# Reading a nanobody interface, residue by residue

The target is a PD(D/E)XK endonuclease domain-containing protein, or possibly one domain of it: MIYHDRGAASELFAASQFAGRGYQVYFPAMTQSKSDFIAEVDGVLKKVQVKTGCRFNPKYPHLLQIRLGGCGRTRYSKGYFDLLVIVKGTRMWVIPTDVVDITQCSMSFATENVSGRKLKVDLTQYEWRTQWPRL

The starting binder is a nanobody: QVQLQESGGGLVQPGGSLRLSCAASGSSSSFDLMGWYRQVPGKERELVATIASNGTAIFADSARGRFTISRGNAKNTVYLQMNNLKPEDTAVYYCWSFSLRRGFTFTWGQGTQVTVSS

A model of the two together, with the target as the first chain:
């Protein structure tokens, strides 16, 4: 199994948070899989894609940006995965892909409620409190 | 069964340093993630840092720049180096591990007290 340094840690971290909540987690045998892992949530298998968020605009410290597929390559199609998981430090957001457009090359997200930022997807309702893993 | 044992806690002055160790015992173990939580009495538990099997680390904002996390040579030990400690770092620190190969097994230790006296 071969991981890129940054991506692999975020994938494992996200998987641990799902598993810690009691969801079954299934990893693909090949690194070319379309999703990073599958989680069984309330009896439904969800294809999960994990992205590491970047803060690179100091004027807007509450914004994260991610790259999706297809910046000069094939874009994701609708339904390519079911959950977009964003990791930044020890914070994590789990976003159903029916509320975001995953076919874009990149997306920006607001990590805090701020007035006047209606063009950004608001992550505050999708944040999972990362917590002590349970037995 | 894998058991985790923390050590290295203690009393330290503000600005000081401590190195926490977490050693796995019992069955031979490897981990996909290992890390540290802390809990201040009366407050919620907080993730501090994790390290993946490939050595990549993730830190809470409160720890970034002051703490480092590393693996021991035998891969059954993880260290948390805590520098420039502040009174708000006072907590019980718990080691935990996560392994995909053991049915998604979580293991945690009994904790070690860190006290930063002002």
């Amino acid at each position: 199994m071969i991981y890129h340094d940054r991506g692999a840690a975020s994938e494992l971290f996200a998987a641990s948070q799902f598993a810690g909540r009691g969801y079954q987690v299934y990893f693909p045998a090949m690194t070319q899989s379309k999703s990073d892992f599958i989680a069984e949530v309330d009896g439904v298998l969800k294809k999960v894609q994990v992205k590491t968020g970047c803060r690179f605009n100091p004027k807007y410290p509450h914004l994260l940006q991610i790259r999706l597929g297809g910046c000069g390559r094939t874009r994701y199609s609708k339904g390519y995965f079911d959950l977009l998981v964003i990791v930044k430090g020890t914070r994590m957001w789990v976003i159903p892909t029916d509320v975001v457009d995953i076919t874009q090359c990149s997306m920006s997200f607001a990590t805090e409620n701020v007035s006047g930022r209606k063009l950004k997807v608001d992550l505050t309702q999708y944040e999972w409190r990362t917590q002590w893993p349970r037995l | 069964q894998v058991q985790l044992q923390e050590s290295g806690g203690g009393l330290v002055q503000p600005g000081g340093s401590l190195r926490l160790s977490c050693a796995a015992s019992g069955s031979s173990s490897s981990f996909d993630l290992m890390g540290w939580y802390r809990q201040v009495p009366g407050k919620e538990r907080e993730l501090v840092a994790t390290i993946a099997s490939n050595g990549t680390a993730i830190f809470a904002d409160s720890a970034r720049g002051r703490f480092t996390i590393s693996r021991g040579n035998a891969k059954n030990t993880v260290y948390l180096q805590m520098n420039n400690l502040k009174p708000e770092d006072t907590a019980v620190y718990y080691c935990w591990s996560f392994s995909l190969r053991r049915g998604f097994t979580f293991t945690w230790g009994q904790g070690t007290q860190v006290t930063v006296s002002s």

The site centres on a target helix carrying Ala9, Leu12, Phe13, Ser16 and Ala19. Around it lie target loops bearing Val25 and Phe27, Gly89 and Thr90, and Trp132. The nanobody meets this surface with its framework and its binding loops, CDR1, CDR2 and CDR3.

All structures and binding effects here are computed, not measured. Numbering runs sequentially along each chain, without an antibody scheme. Every mutation is in the binder, and each mutant is made from, and compared with, the best design so far.

## Along the helix and beside Val25

What happens on changing threonine 56 to arginine in CDR2?

Prediction: the mutant is less likely to bind. Thr56 rests against the target's Ala9, whereas with arginine the model finds no reliable pose. A long, positive side chain may be awkward so near the target's Arg6. Threonine stays for now.

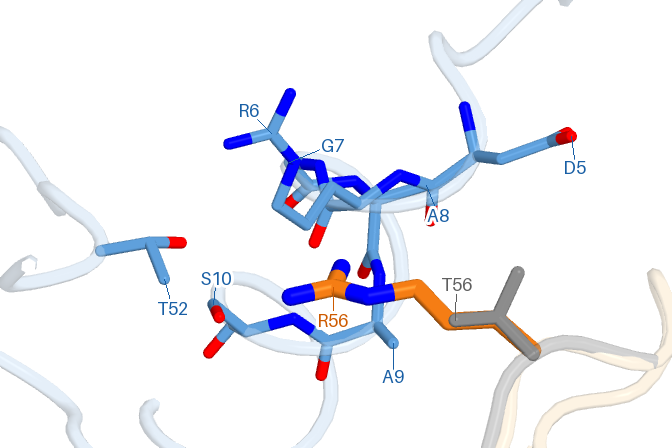
Threonine 56 to arginine, laid onto the earlier pose near target Asp5, Arg6 and Ala9, with the old side chain gray, the new one orange and target residues blue. Here and below, any dashes link polar atoms that lie close in one sampled model; the text follows the consensus of the predictions, so the two can differ.

What about phenylalanine 104 to leucine, in CDR3?

Prediction: the odds of binding hardly change. Both side chains lie against the target's Val25, so this greasy contact apparently does not require a ring. With nothing gained, Phe104 remains.

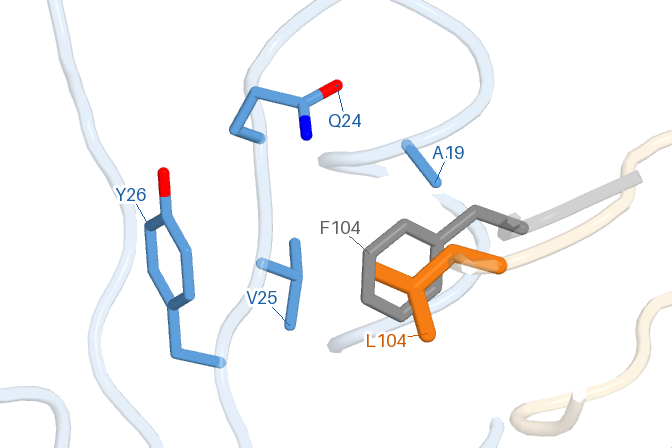
Phenylalanine 104 to leucine, beside target Ala19, Gln24, Val25 and Tyr26.

How does the binder respond to phenylalanine 98 to glycine, also in CDR3?

Prediction: binding becomes less likely. Phe98 covers the target's Ala15, Ser16 and Ala19, small residues that leave room for a broad ring. Glycine probably leaves that patch bare and loosens the loop, and the model cannot place the mutant with confidence. Phe98 is kept.

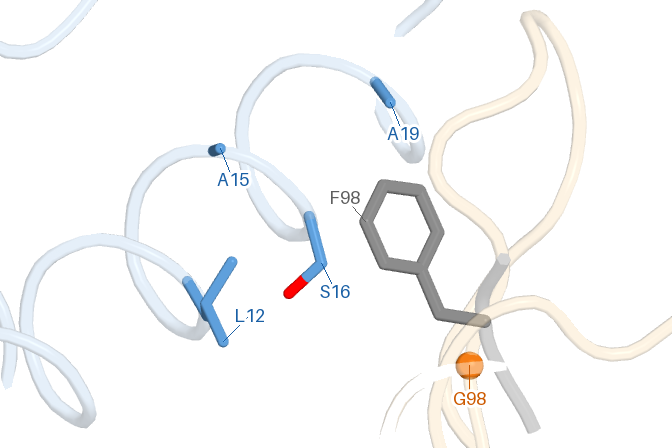
Phenylalanine 98 to glycine, with target Leu12, Ala15, Ser16 and Ala19.

What follows from leucine 33 to tryptophan, in CDR1?

Prediction: this mutant is less likely to bind. Leu33 nestles against the target's Leu12 and Phe13, and tryptophan yields no dependable pose. Its rigid double ring may be too large beside these bulky neighbours. The starting design still leads.

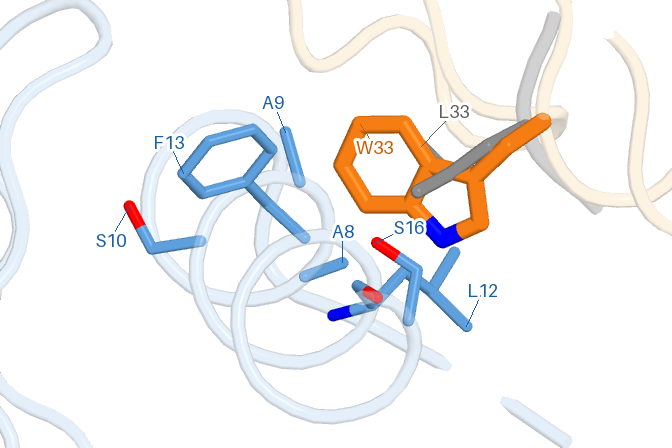
Leucine 33 to tryptophan, laid onto the earlier pose by target Ala9, Leu12, Phe13 and Ser16.

And leucine 33 to methionine, together with threonine 56 to alanine?

Prediction: the pair makes binding more likely. Met33 keeps the contacts with target Leu12 and Phe13, while Ala56 gives up threonine's contact with Ala9. Elsewhere, the binder's Phe98 reaches target Leu12, its Ile58 leaves Ala9 and Phe13, and its Phe106 leaves Pro133. Flexible methionine may settle more easily against the helix, but neither mutation can be credited alone. Both are carried forward in the best design so far.

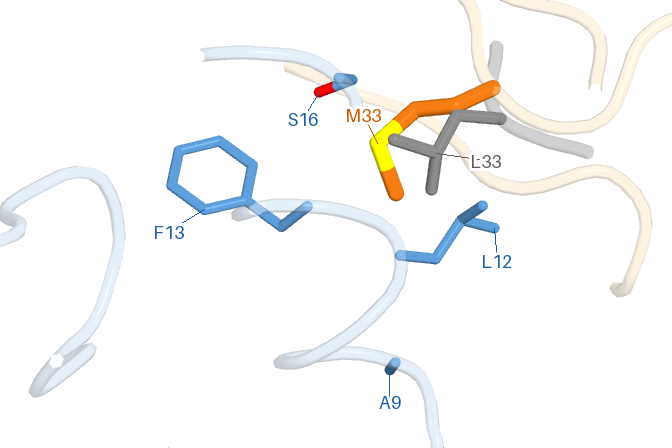
Leucine 33 to methionine, against target Ala9, Leu12, Phe13 and Ser16.

## CDR1 and the patch at Leu12

What comes of phenylalanine 31 to tyrosine in CDR1, combined with leucine 100 to phenylalanine in CDR3?

Prediction: the mutant is far less likely to bind. Phe31 has no lasting contact with the target, while Leu100 fits against target Leu12 and Phe27. With both changed, no convincing pose emerges. A ring at 100 could crowd that patch, though the added hydroxyl at 31 could also be responsible. Neither is adopted.

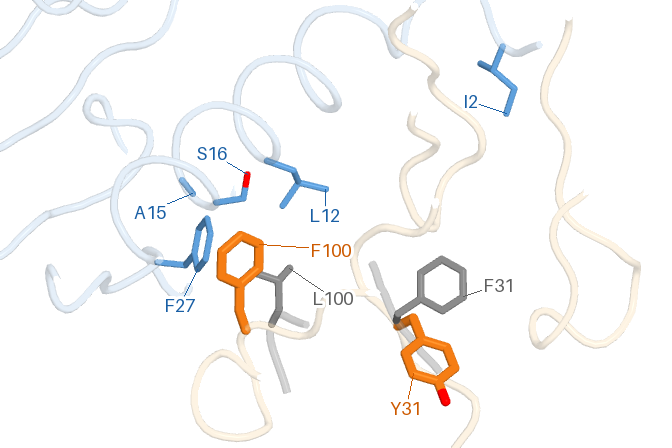
Leucine 100 to phenylalanine and phenylalanine 31 to tyrosine, with target Ile2, Leu12, Ser16 and Phe27.

How does serine 30 to asparagine fare?

Prediction: binding is about as likely as before. Neither residue holds a contact with the target, so exchanging these polar side chains plausibly leaves the interface alone. Ser30 stays.

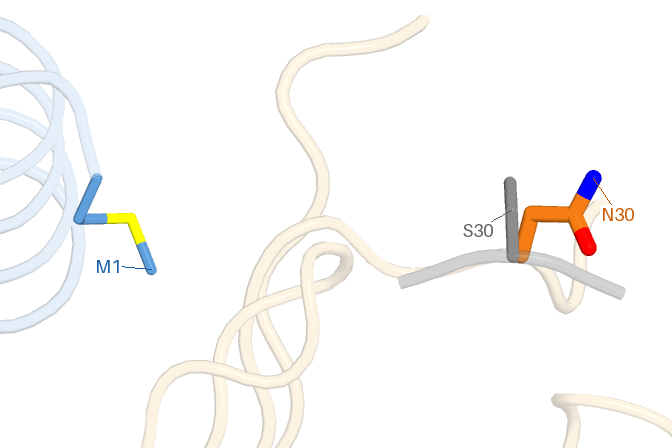
Serine 30 to asparagine, shown with target Met1.

What if the mutations are serine 30 to aspartate and phenylalanine 31 to glycine?

Prediction: the likelihood of binding is essentially unchanged. Neither position engages the target steadily, before or after, and the loop tolerates an added charge together with a lost ring. This tilts suspicion for the earlier setback toward position 100, without settling it, since glycine is not tyrosine. The pair is left behind.

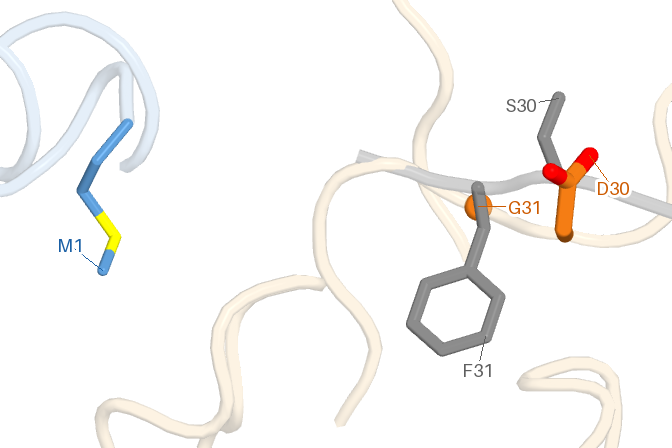
Serine 30 to aspartate and phenylalanine 31 to glycine, shown with target Met1.

## CDR2 and the helix face

What does isoleucine 58 to phenylalanine do in CDR2?

Prediction: the design becomes far more likely to bind. Ile58 touches only the target's Gly89 and Thr90. Phe58 trades Thr90 for Ala9, Ser10 and Val87 while keeping Gly89, so it spans the target's helix and a neighbouring strand.

Nearby, the binder's Ala52 now meets target Ala9, Asn54 hydrogen-bonds to the backbone of target Asp5, and the Ala57 backbone bonds to target Arg6. The binder's Glu44 and Phe98 lose touch with target Arg129 and Leu12, respectively. The ring seems to fill a hollow lined by small residues and seat the whole loop. This mutant becomes the best design so far.

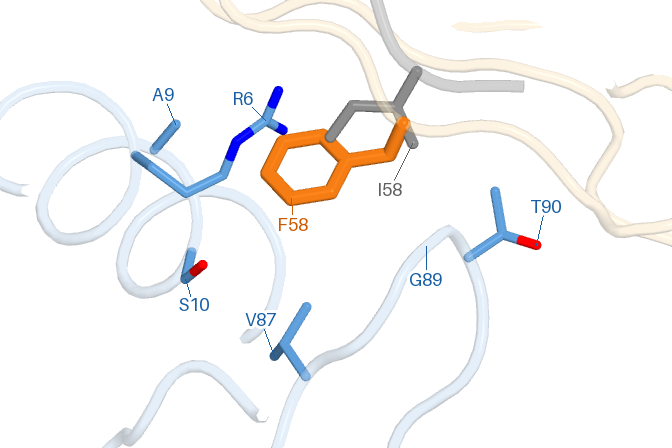
Isoleucine 58 to phenylalanine, among target Arg6, Ala9, Ser10, Val87, Gly89 and Thr90.

Back in CDR3, what is the effect of phenylalanine 98 to histidine?

Prediction: binding is much less likely. Here Phe98 lies over target Ala15, Ser16, Ala19 and Val25, and histidine leaves the pose uncertain. Its ring is smaller and polar, so, taken with glycine, it suggests that this patch needs broad nonpolar cover. Phe98 holds its place.

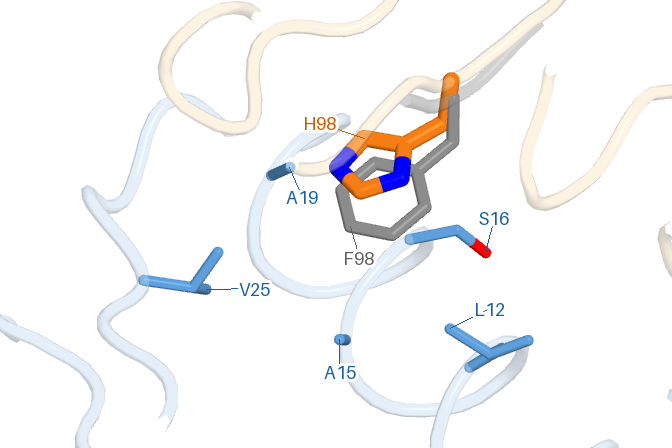
Phenylalanine 98 to histidine, laid onto the earlier pose over target Ala15, Ser16, Ala19 and Val25.

How about methionine 33 to phenylalanine?

Prediction: this mutant is far less likely to bind. Met33 now touches target Leu12, Phe13 and Ser16, but with phenylalanine the model settles on no clear arrangement. As with tryptophan, a stiff ring appears ill suited to a space that accepts leucine or methionine. Met33 stays.

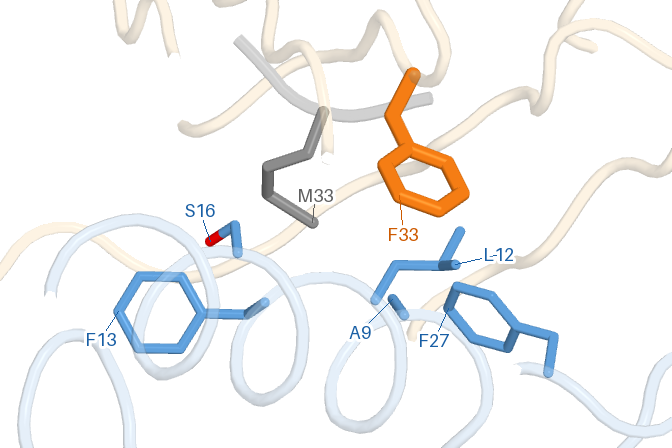
Methionine 33 to phenylalanine, near target Leu12, Phe13, Ser16 and Phe27.

The target has an aspartate at position 5, so what happens with asparagine 54 to arginine nearby?

Prediction: the chance of binding falls sharply. Asn54 hydrogen-bonds to the backbone of target Asp5, not to its charged side chain. Arg54 only grazes that residue, and the binder's Ala52 loses target Ala9. A short polar group at the right distance seems to matter more than an opposite charge, and Asn54 is retained.

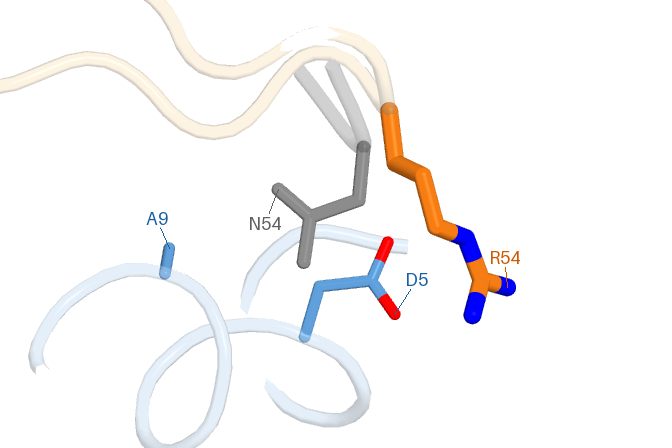
Asparagine 54 to arginine, with target Asp5 and Ala9.

## The backbone contact at Thr90

The binder's Phe59 forms a backbone-to-backbone hydrogen bond with target Thr90. What follows from phenylalanine 59 to lysine?

Prediction: the mutant is much less likely to bind. Lys59 merely brushes target Gly89 and Thr90, and the backbone bonds from binder Ala57 to target Arg6 and from binder Ala60 to target Thr90 disappear. Lysine has the same backbone atoms, so the ring may be what holds them in position. The mutation is dropped.

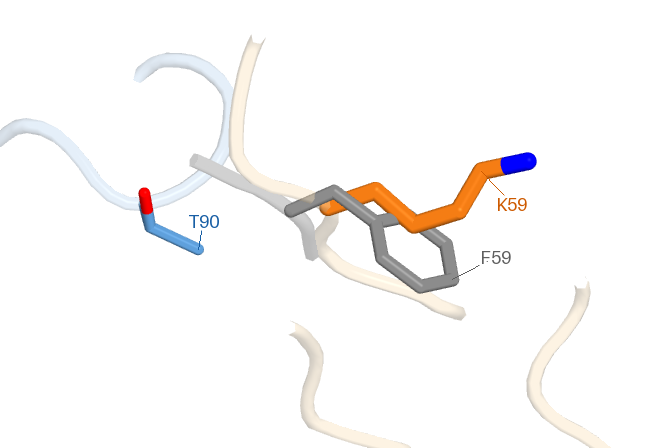
Phenylalanine 59 to lysine, next to target Thr90.

And with phenylalanine 59 to isoleucine?

Prediction: binding is again far less likely. The pose that included the bond to target Thr90 gives way to no trustworthy pose at all. Being hydrophobic is evidently not enough, and the ring's shape may matter. Phe59 remains.

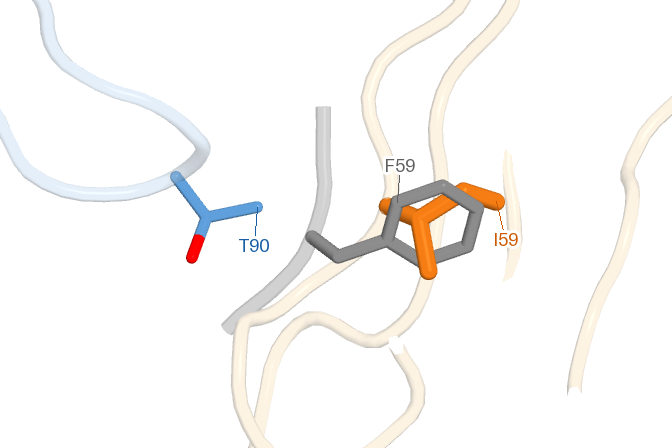
Phenylalanine 59 to isoleucine, next to target Thr90.

What about phenylalanine 59 to glycine?

Prediction: binding is less likely, though the drop is smaller. Gly59 scarcely reaches target Thr90. The binder's Ala52 and Phe58 lose target Ala9, and its Ala57 loses the bond to Arg6. Its Tyr37 gains a hydrogen bond to target Gln17, while its Glu44 and Phe104 meet Arg129 and Phe27.

The nanobody seems to shift as CDR2 loosens, although the contacts do not establish why glycine costs less than lysine or isoleucine. Phe59 is kept.

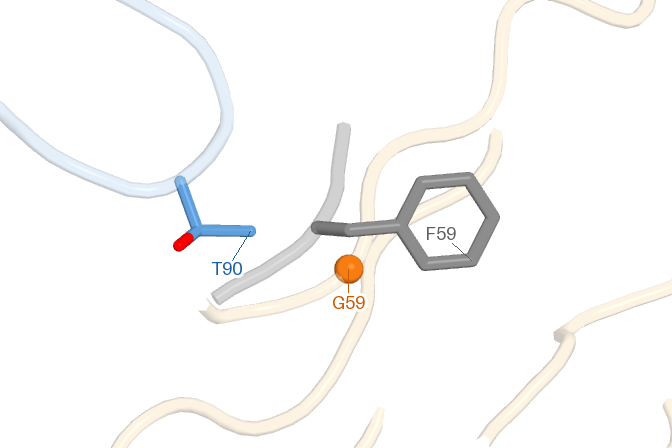
Phenylalanine 59 to glycine, next to target Thr90.

## CDR3 around Ser16 and Ala19

What results from phenylalanine 106 to isoleucine?

Prediction: the mutant is more likely to bind. Phe106 touches target Ser16, Ala19, Gly20 and Trp132, whereas Ile106 keeps only Ala19 and Gly20. The binder's Trp108 also lets go of target Arg134 and Leu135. These losses do not explain the gain, though a compact side chain may sit more comfortably against the helix. Ile106 joins the best design so far.

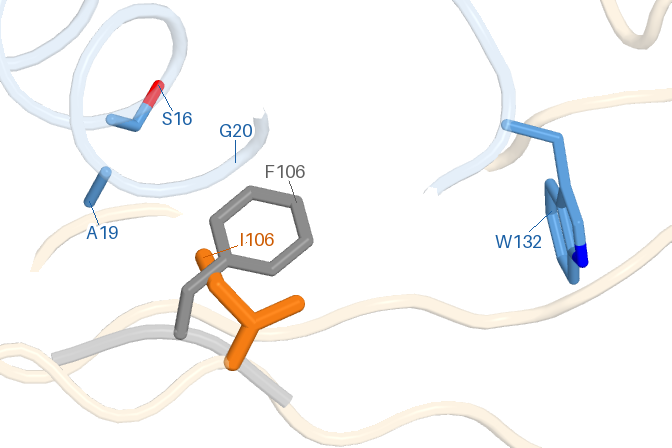
Phenylalanine 106 to isoleucine, with target Ser16, Ala19, Gly20 and Trp132.

How does phenylalanine 59 to asparagine fare alongside tryptophan 96 to methionine?

Prediction: together they make binding far less likely. Asn59 loses the backbone bond and only skims target Gly89 and Thr90, while Met96 lacks tryptophan's contact with target Ser16. The binder's Phe58 exchanges target Val87 for Arg6, suggesting that it slips from its hollow. This echoes the other mutations at 59, but the share due to 96 is unknown. Neither is kept.

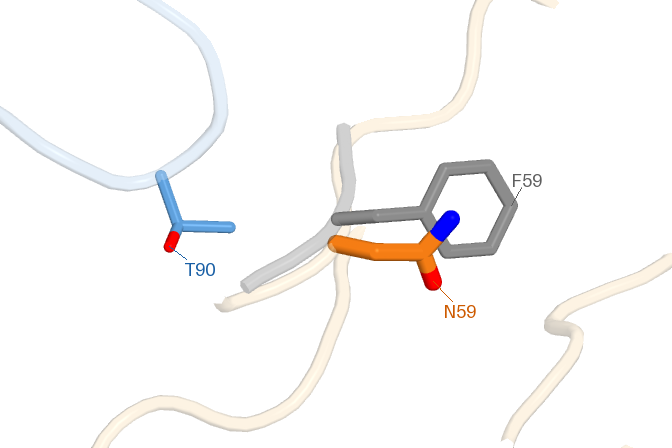
Phenylalanine 59 to asparagine, next to target Thr90.

What happens with phenylalanine 98 to proline?

Prediction: binding becomes much less likely. The ring's contacts with target Ala15, Ser16 and Ala19 are replaced by no well-defined pose. Like glycine and histidine, proline probably cannot provide the same nonpolar cover, and it may also distort the backbone. Phe98 stays.

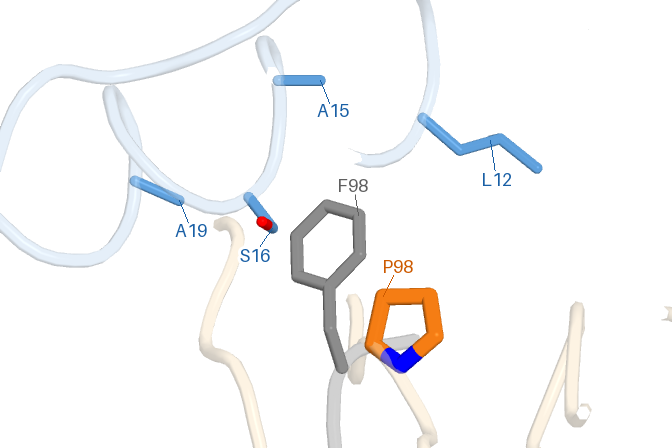
Phenylalanine 98 to proline, with target Leu12, Ala15, Ser16 and Ala19.

## The whole interface

The best design overall carries leucine 33 to methionine, threonine 56 to alanine, isoleucine 58 to phenylalanine and phenylalanine 106 to isoleucine. The model places it confidently and rates it far more likely to bind than the starting nanobody.

Its sequence is: QVQLQESGGGLVQPGGSLRLSCAASGSSSSFDMMGWYRQVPGKERELVATIASNGAAFFADSARGRFTISRGNAKNTVYLQMNNLKPEDTAVYYCWSFSLRRGFTITWGQGTQVTVSS

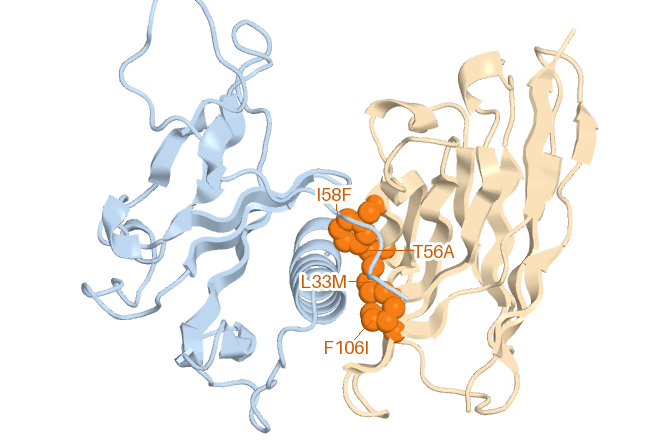
The final complex, with the target pale blue, the binder pale orange and side chains that differ from the start as orange spheres.

What does this target want from a binder? The predictions favor phenylalanine where the target offers small residues: at binder position 58, between target Ala9, Ser10, Val87 and Gly89, and at 98, over Ala15, Ser16 and Ala19. Against the bulkier Leu12 and Phe13 they favor a nonaromatic, hydrophobic residue at 33, such as methionine. They also favor compact isoleucine at 106 and, less certainly, keeping Leu100 and Trp96.

In CDR2, they favor Asn54 for its bond to the target's Asp5 backbone, and Phe59, which appears to support the backbone bond to target Thr90. Position 104 accepts leucine or phenylalanine, and 30 and 31 show some freedom.

The changes to avoid, by the model, are aromatic rings at 33, arginine at 54 or 56, and any of the tested replacements for Phe59 or Phe98.